Mutational analysis of a minibinder against 6-phosphogluconolactonase

The target is 6-phosphogluconolactonase from Pseudomonadota, an enzyme of the pentose phosphate pathway. The site consists largely of loops rich in proline and glycine, bordered by helices bearing charged residues.

Target sequence: MSDETRLSRPEGWHEFADNAAMAAACADRVSAIIADAIADRGEAVVAFPGGSTPVAAFELLKERPLDWEKVTILPGDDRMVDHTDKLSNFAMLEAHFGATAARLVPLVGKGEKALADAAPVNERLSALAWPLDLAWLGAGGDGHTASIFPGPDYRTALTTKARALKVTPDPLPPEAPVARITLSAASIRSARHRMVSIRGGDKRDVLLAALSDGSESPYPVGVVLDSSPAEFYWSPA

Starting binder, 77 residues: SAVAEFAELLKQLRAAKARKAEAEKGSPERRALKKEIRRLKYLILKIWFKNMDDPAIPELNREFRVAIAGDDEDDDD

Predicted starting complex, target first:
Amino acid sequence: MSDETRLSRPEGWHEFADNAAMAAACADRVSAIIADAIADRGEAVVAFPGGSTPVAAFELLKERPLDWEKVTILPGDDRMVDHTDKLSNFAMLEAHFGATAARLVPLVGKGEKALADAAPVNERLSALAWPLDLAWLGAGGDGHTASIFPGPDYRTALTTKARALKVTPDPLPPEAPVARITLSAASIRSARHRMVSIRGGDKRDVLLAALSDGSESPYPVGVVLDSSPAEFYWSPA
Amino acid sequence: SAVAEFAELLKQLRAAKARKAEAEKGSPERRALKKEIRRLKYLILKIWFKNMDDPAIPELNREFRVAIAGDDEDDDD
């Protein structure tokens, strides 16, 4: 039962009337981060989330007059499936940004849906400028972010120095019953900027509780972000 | 015990989810059940976090994950 004397909003917290307003704000902020990275360092390397929440923002962002040939985009996590599968976050990025000049880098490359570990992925990521300029994330109702779930891979995802790791949620979610490659907590925490975008009252309550508890949180997103400032974007729907 | 408490909360979570599925959309009952489900999920995960090394907890956590399957990882229900 949430009381009307709600917890004060954390620093960097932004609420919007609807998804369209949130999408516009996210697109503006991501565009600014990318433009600044290019101005400062000659390129931008950014990780984008999957799912339905960022779609409206992607539609706005892809039309922005950025120097796209200097932008590298990778998923923050991906399902270990072929790029023809609807579950592929990389396929989603291709659908939105494939007409731009951006370089799209998969976490799960062609022929990689059955990898035993993330060694080939980490070799590919080692060629990218690092740390990331942006880690743009969502969060789930169980407090996961990227594919860092409460479960068997949790401690490894929080402690590995590798940029990415293979995880197998247990049980597998019925809508996506496959293993995944996720950016590690180290990759997310070291990013120059972190953004979290979520919708709905359930996810807002999860995220606010996670941020209030920090390193004591049972929600992975709280632990991942505890000492690493982020910007938060929320809308009711 | 932590195991007993986890199991009881999971039973309550399943019951609340079943009642929510039957409740009319937009009703006060459905809204109250959504809040109860969030509370139960939080309490269950808190027990899990404090007890990850107890050999009885992994099985209960798996049952918990099954119980919340369909509550999308990035869903905006």

Nothing here is measured in a laboratory: all structures and outcomes are computed predictions.

Initially, the binder's second helix lays Y42, L45, W48 and F49 across a target patch formed by P150, Y154, P218 and Y219. Binder R38, D53 and R65 form salt bridges, and an acidic tail adds further contacts. Each mutant derives from the incumbent, the best design so far, and all mutated positions belong to the binder.

1. In the mutant carrying M52→L and A69→G, predicted recognition of the target is poorer than in the incumbent. Both are loop residues, with M52 resting against target Y154 and R155 and A69 against target P174. The mutant cannot be placed reliably, perhaps because leucine has less reach and glycine no side chain.

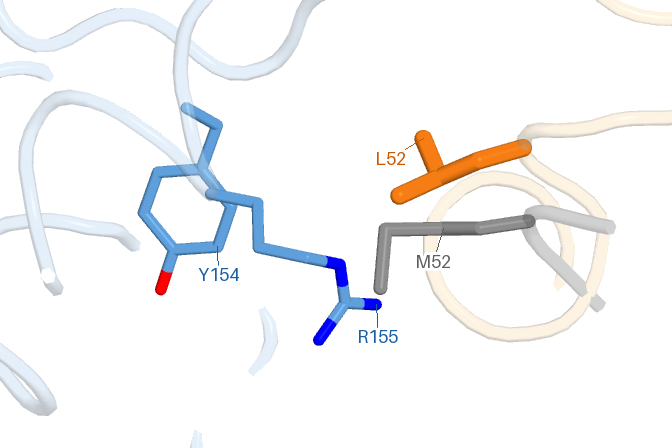
M52→L beside target Y154 and R155, with the old side chain gray, the new one orange and target residues blue. These views use one predicted model apiece and draw its polar contacts as dashes; only those that persist from model to model count as bonds in the text.

2. In terms of predicted binding, Y42→V, F49→L, R65→Q and D72→L together are a step backward. They remove two aromatic rings from target P218, along with Y42's hydrogen bond to target D213 and R65's salt bridge to target D142; D72 makes only glancing contact. No dependable pose emerges to show which loss matters.

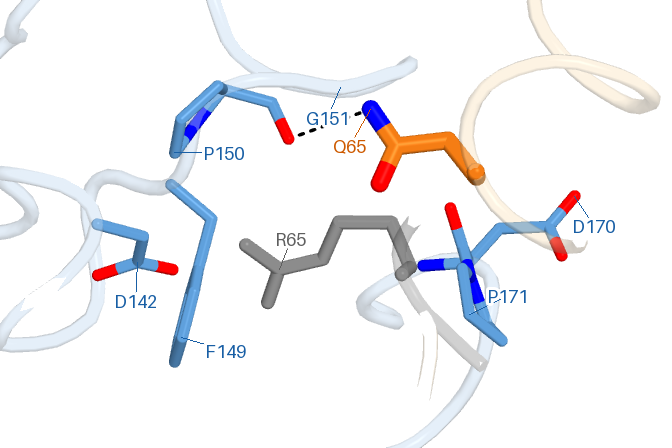
R65→Q near target D142, P150 and P171.

3. With L45→Y, F49→V, M52→Y and R62→P, modelled binding suffers. The first three original residues cover the target patch around P150, Y154 and P218, while R62 meets target P171. The new arrangement is uncertain, but tyrosine may crowd position 45 and proline may disrupt the third helix.

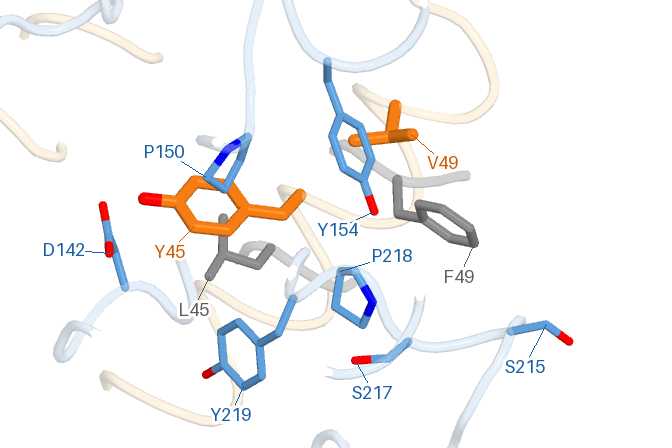
L45→Y and F49→V among target P150, Y154, P218 and Y219.

4. In silico, L45→V, R65→M, G70→K and E73→Y should lower affinity for the target. Valine shortens a side chain that reaches target P150, P218 and Y219, and methionine cannot keep the salt bridge to target D142. E73 contacts target G140 and H144, whereas G70 has no regular partner. The mutant's contacts are unresolved.

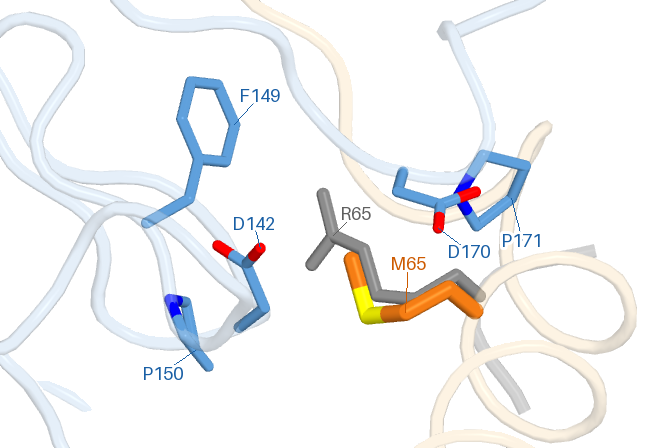
R65→M near target D142, P150 and P171.

5. K34→R, R62→W, A69→W and D76→Y are expected to weaken binding. K34 only grazes target D202, while R62, A69 and D76 lie against target P171, P174 and R199, respectively. Bulky aromatics may not fit there, although no trustworthy pose confirms this. The starting design remains the incumbent.

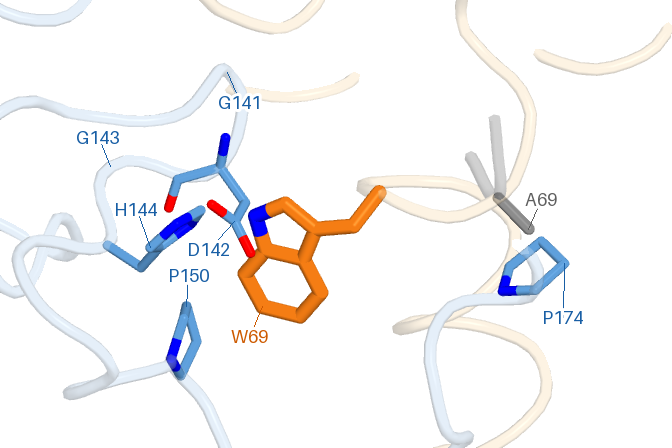
A69→W, laid onto the earlier design's pose, near target D142, H144 and P174.

6. In the mutant carrying K34→R and F49→H, predicted recognition is greatly improved over the incumbent. On the second helix, R34 turns a marginal contact with target D202 into a salt bridge, and H49 preserves ring packing against target Y154 and P218. Elsewhere, binder N61 and D72 gain hydrogen bonds to the backbone of target P150 and G141, respectively. Arginine's broad charged group may reach the aspartate better than lysine does, but neither mutation is tested alone. Both are carried forward.

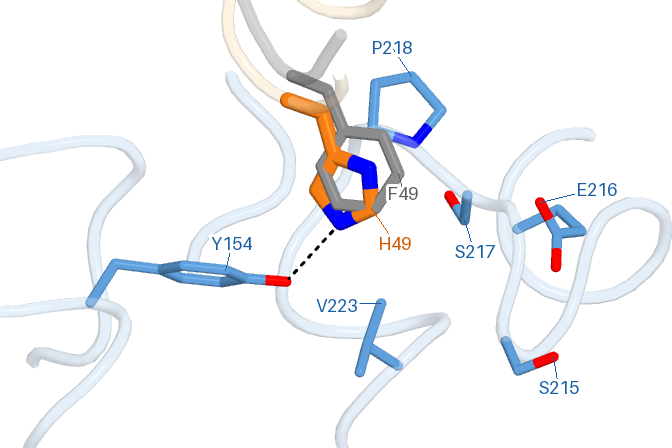
F49→H beside target Y154, S217 and P218.

7. In terms of modelled binding, W48→M, M52→Q, R65→L and D74→Q are a large step backward. W48 covers target P150, G151 and Y154, M52 adjoins it, and R65 pairs with target D142; D74 has no lasting contact. Reduced nonpolar cover around target Y154 is a plausible cause, though the mutant's placement is unreliable.

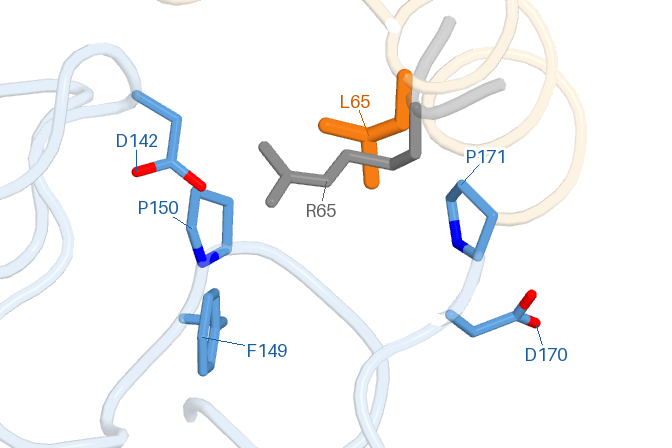
R65→L near target D142, P150 and P171.

8. With R65→M and V66→R, predicted binding improves. On the third helix, M65 gives up the salt bridge to target D142 and instead nestles against target D142, P150 and P171. R66 touches target P171 less than valine does. This proline-lined spot may value packing over charge, in which case the setback with M65 in mutant 4 could reflect its accompanying mutations or earlier background. Both mutations are retained.

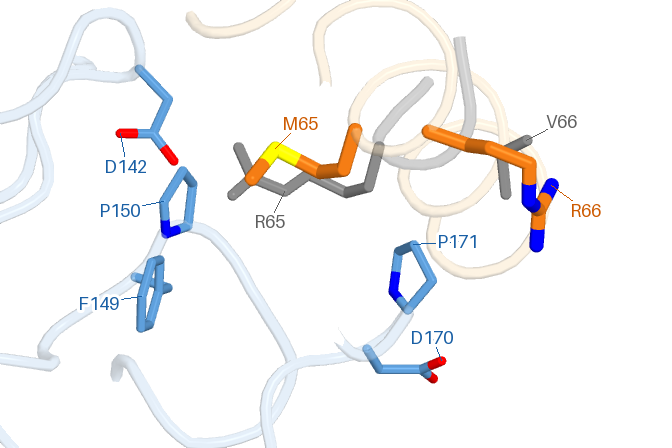
R65→M and V66→R near target D142, P150 and P171.

9. In silico, H49→L, M52→F, D53→E and R66→K should sharply lower affinity. In the current incumbent, H49 hydrogen-bonds to target Y154, which a leucine side chain cannot do. The changes at 52 and 53 may also disturb packing and a salt bridge at target R155, while R66 has little contact to lose. No credible complex is obtained.

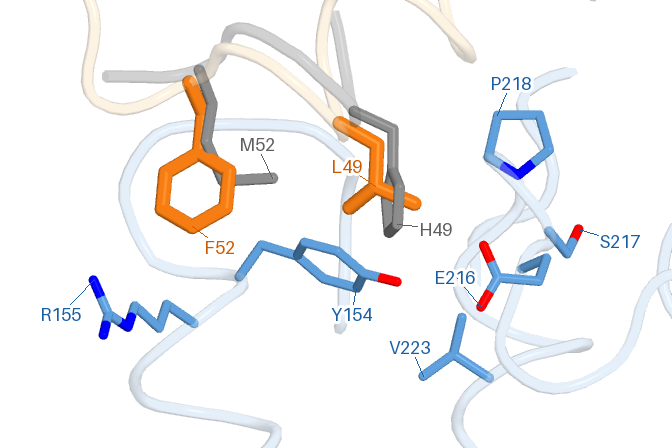
H49→L and M52→F beside target Y154, R155 and P218.

10. A4→S, R31→A, R34→K and M52→E are expected to weaken binding greatly. Positions 4 and 31 make no consistent target contact before or after. K34 forfeits the salt bridge to target D202. E52 trades packing on target Y154 and R155 for a salt bridge to the latter, while binder D53 loses its own bridge and H49 and N61 lose hydrogen bonds. The new charge pair thus seems merely to displace an existing one.

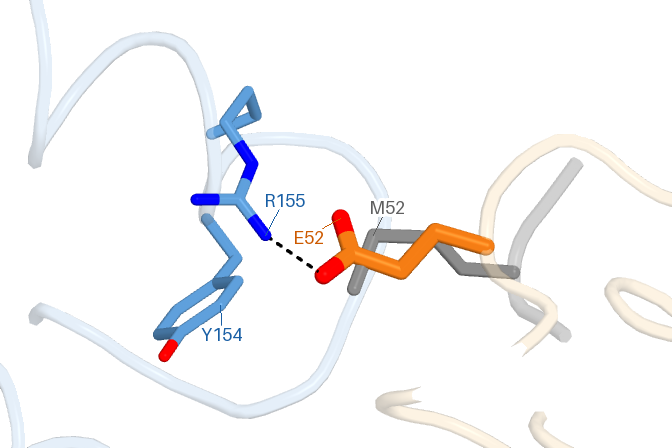
M52→E beside target Y154 and R155.

11. In the mutant carrying H49→Y and R62→F, predicted recognition is far poorer than in the incumbent. Phenylalanine cannot maintain the salt bridge that R62 now makes with target D170, and tyrosine may be too long for histidine's place by target Y154 and P218. Without a reliable pose, both explanations are tentative.

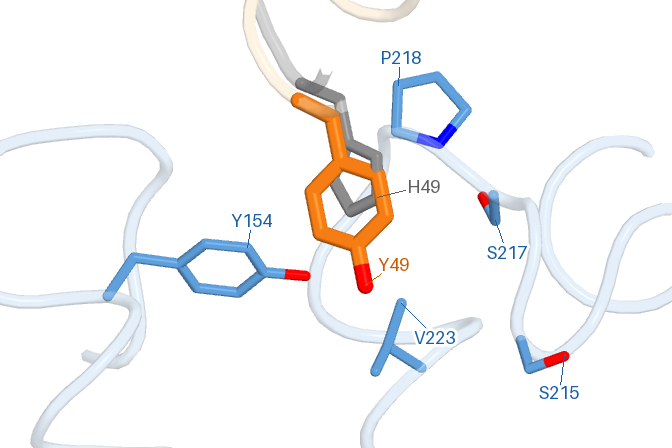
H49→Y beside target Y154, S217 and P218.

12. In terms of computed binding, Y42→A with H49→M is a major step backward. Both original rings lie on target P218, and they hydrogen-bond to target D213 and Y154, respectively. The replacements offer neither rings nor comparable polar groups, which may explain why no convincing pose is found.

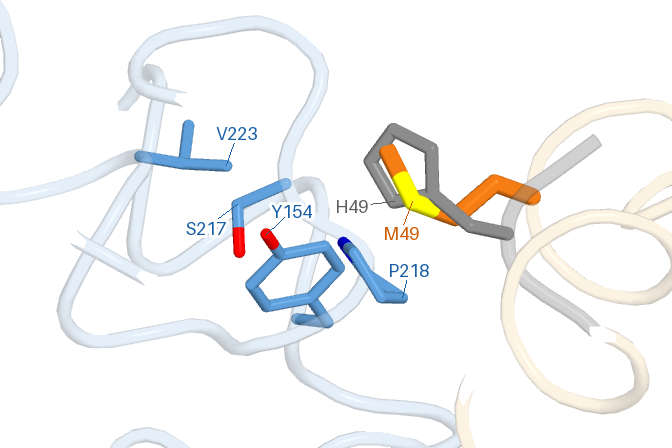
H49→M beside target Y154, S217 and P218.

13. With Y42→S and D75→H, predicted binding suffers badly. Serine keeps a hydroxyl but appears too short, losing the bond to target D213 and only brushing target P218 and Y219. In the tail, H75 removes a like charge near target D202 and skims target G51 and S52. Neither this relief nor a new bond from binder H49 to the backbone of target S217 compensates.

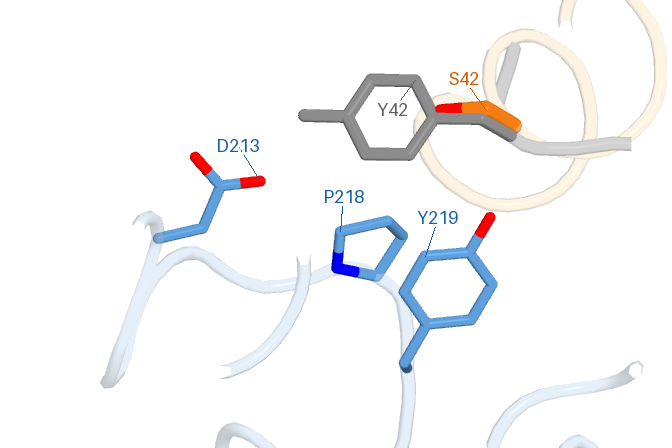
Y42→S beside target D213, P218 and Y219.

14. In silico, R38→F, R62→M, A69→R and D72→A should lower affinity substantially. F38 lies against target D205 and V206 but loses the salt bridges to target D202 and D205. M62 loses the bridge to target D170, and A72 the bond to the backbone of target G141. Although R69 gains a bridge to target D142, the binder shifts and its H49 and N61 hydrogen bonds disappear. The original charge pairs probably help hold it in register.

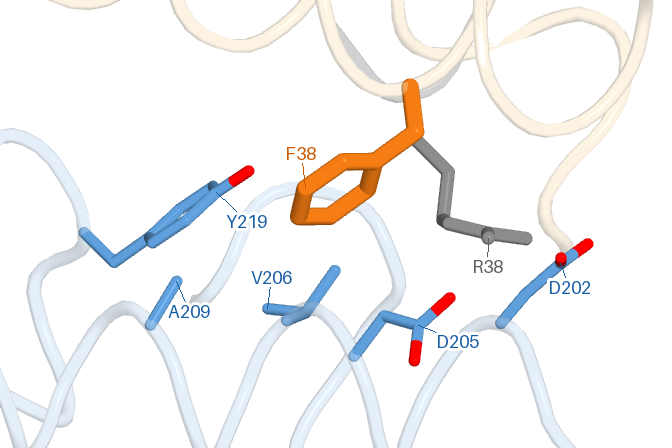
R38→F near target D202, D205 and V206.

15. N51→D, P58→A, N61→L and M65→Y are expected to improve binding. Y65 keeps methionine's packing on target D142, P150 and P171 and adds a hydrogen bond to that aspartate. L61 exchanges a bond to the backbone of target P150 for packing against it. Positions 51 and 58 make no steady contact, though alanine may stabilize the third helix. The pose shifts, and binder H49 bonds to the backbone of target S217. Individual contributions cannot be separated, and all four mutations are kept.

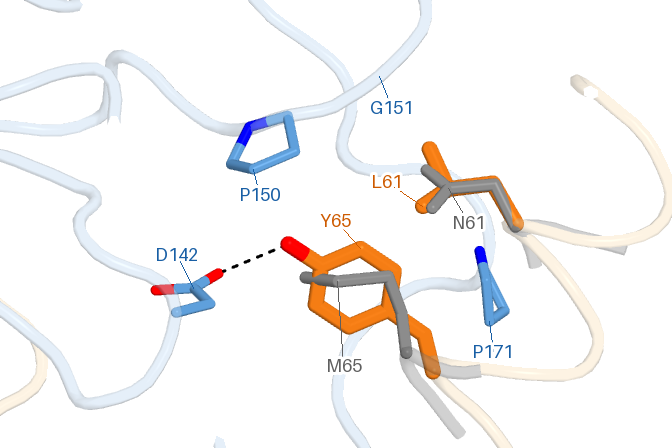
M65→Y and N61→L beside target D142, P150, G151 and P171.

Mutant 15 is the best design overall, with a confidently modelled interface and predicted binding far better than at the start. It carries K34→R, F49→H, N51→D, P58→A, N61→L, R65→Y and V66→R.

Final binder: SAVAEFAELLKQLRAAKARKAEAEKGSPERRALRKEIRRLKYLILKIWHKDMDDPAIAELLREFYRAIAGDDEDDDD

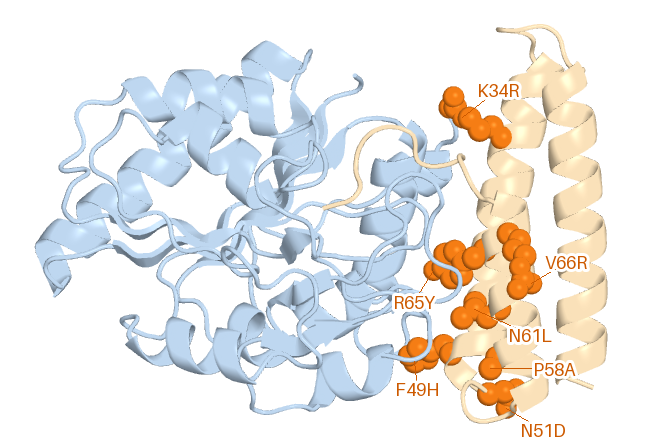
The final complex, with the target pale blue, the binder pale orange and side chains that differ from the start as orange spheres.

The predictions favor a binder that covers the target's prolines and tyrosines with nonpolar side chains, here L45, W48, M52 and L61. They also favor rings that both pack and hydrogen-bond: binder Y42, H49 and Y65 engage target D213, Y154 and D142, respectively. Around this core they favor complementary charges, with binder arginines at 34, 38 and 62 facing target D202, D205 and D170, and binder D53 facing target R155.

Because every mutant combines changes, these preferences remain inferences. The predictions disfavor designs with small residues at binder position 42, aliphatic residues or tyrosine at 49, replacements for L45, W48 or M52, or uncharged residues at 38 and 62.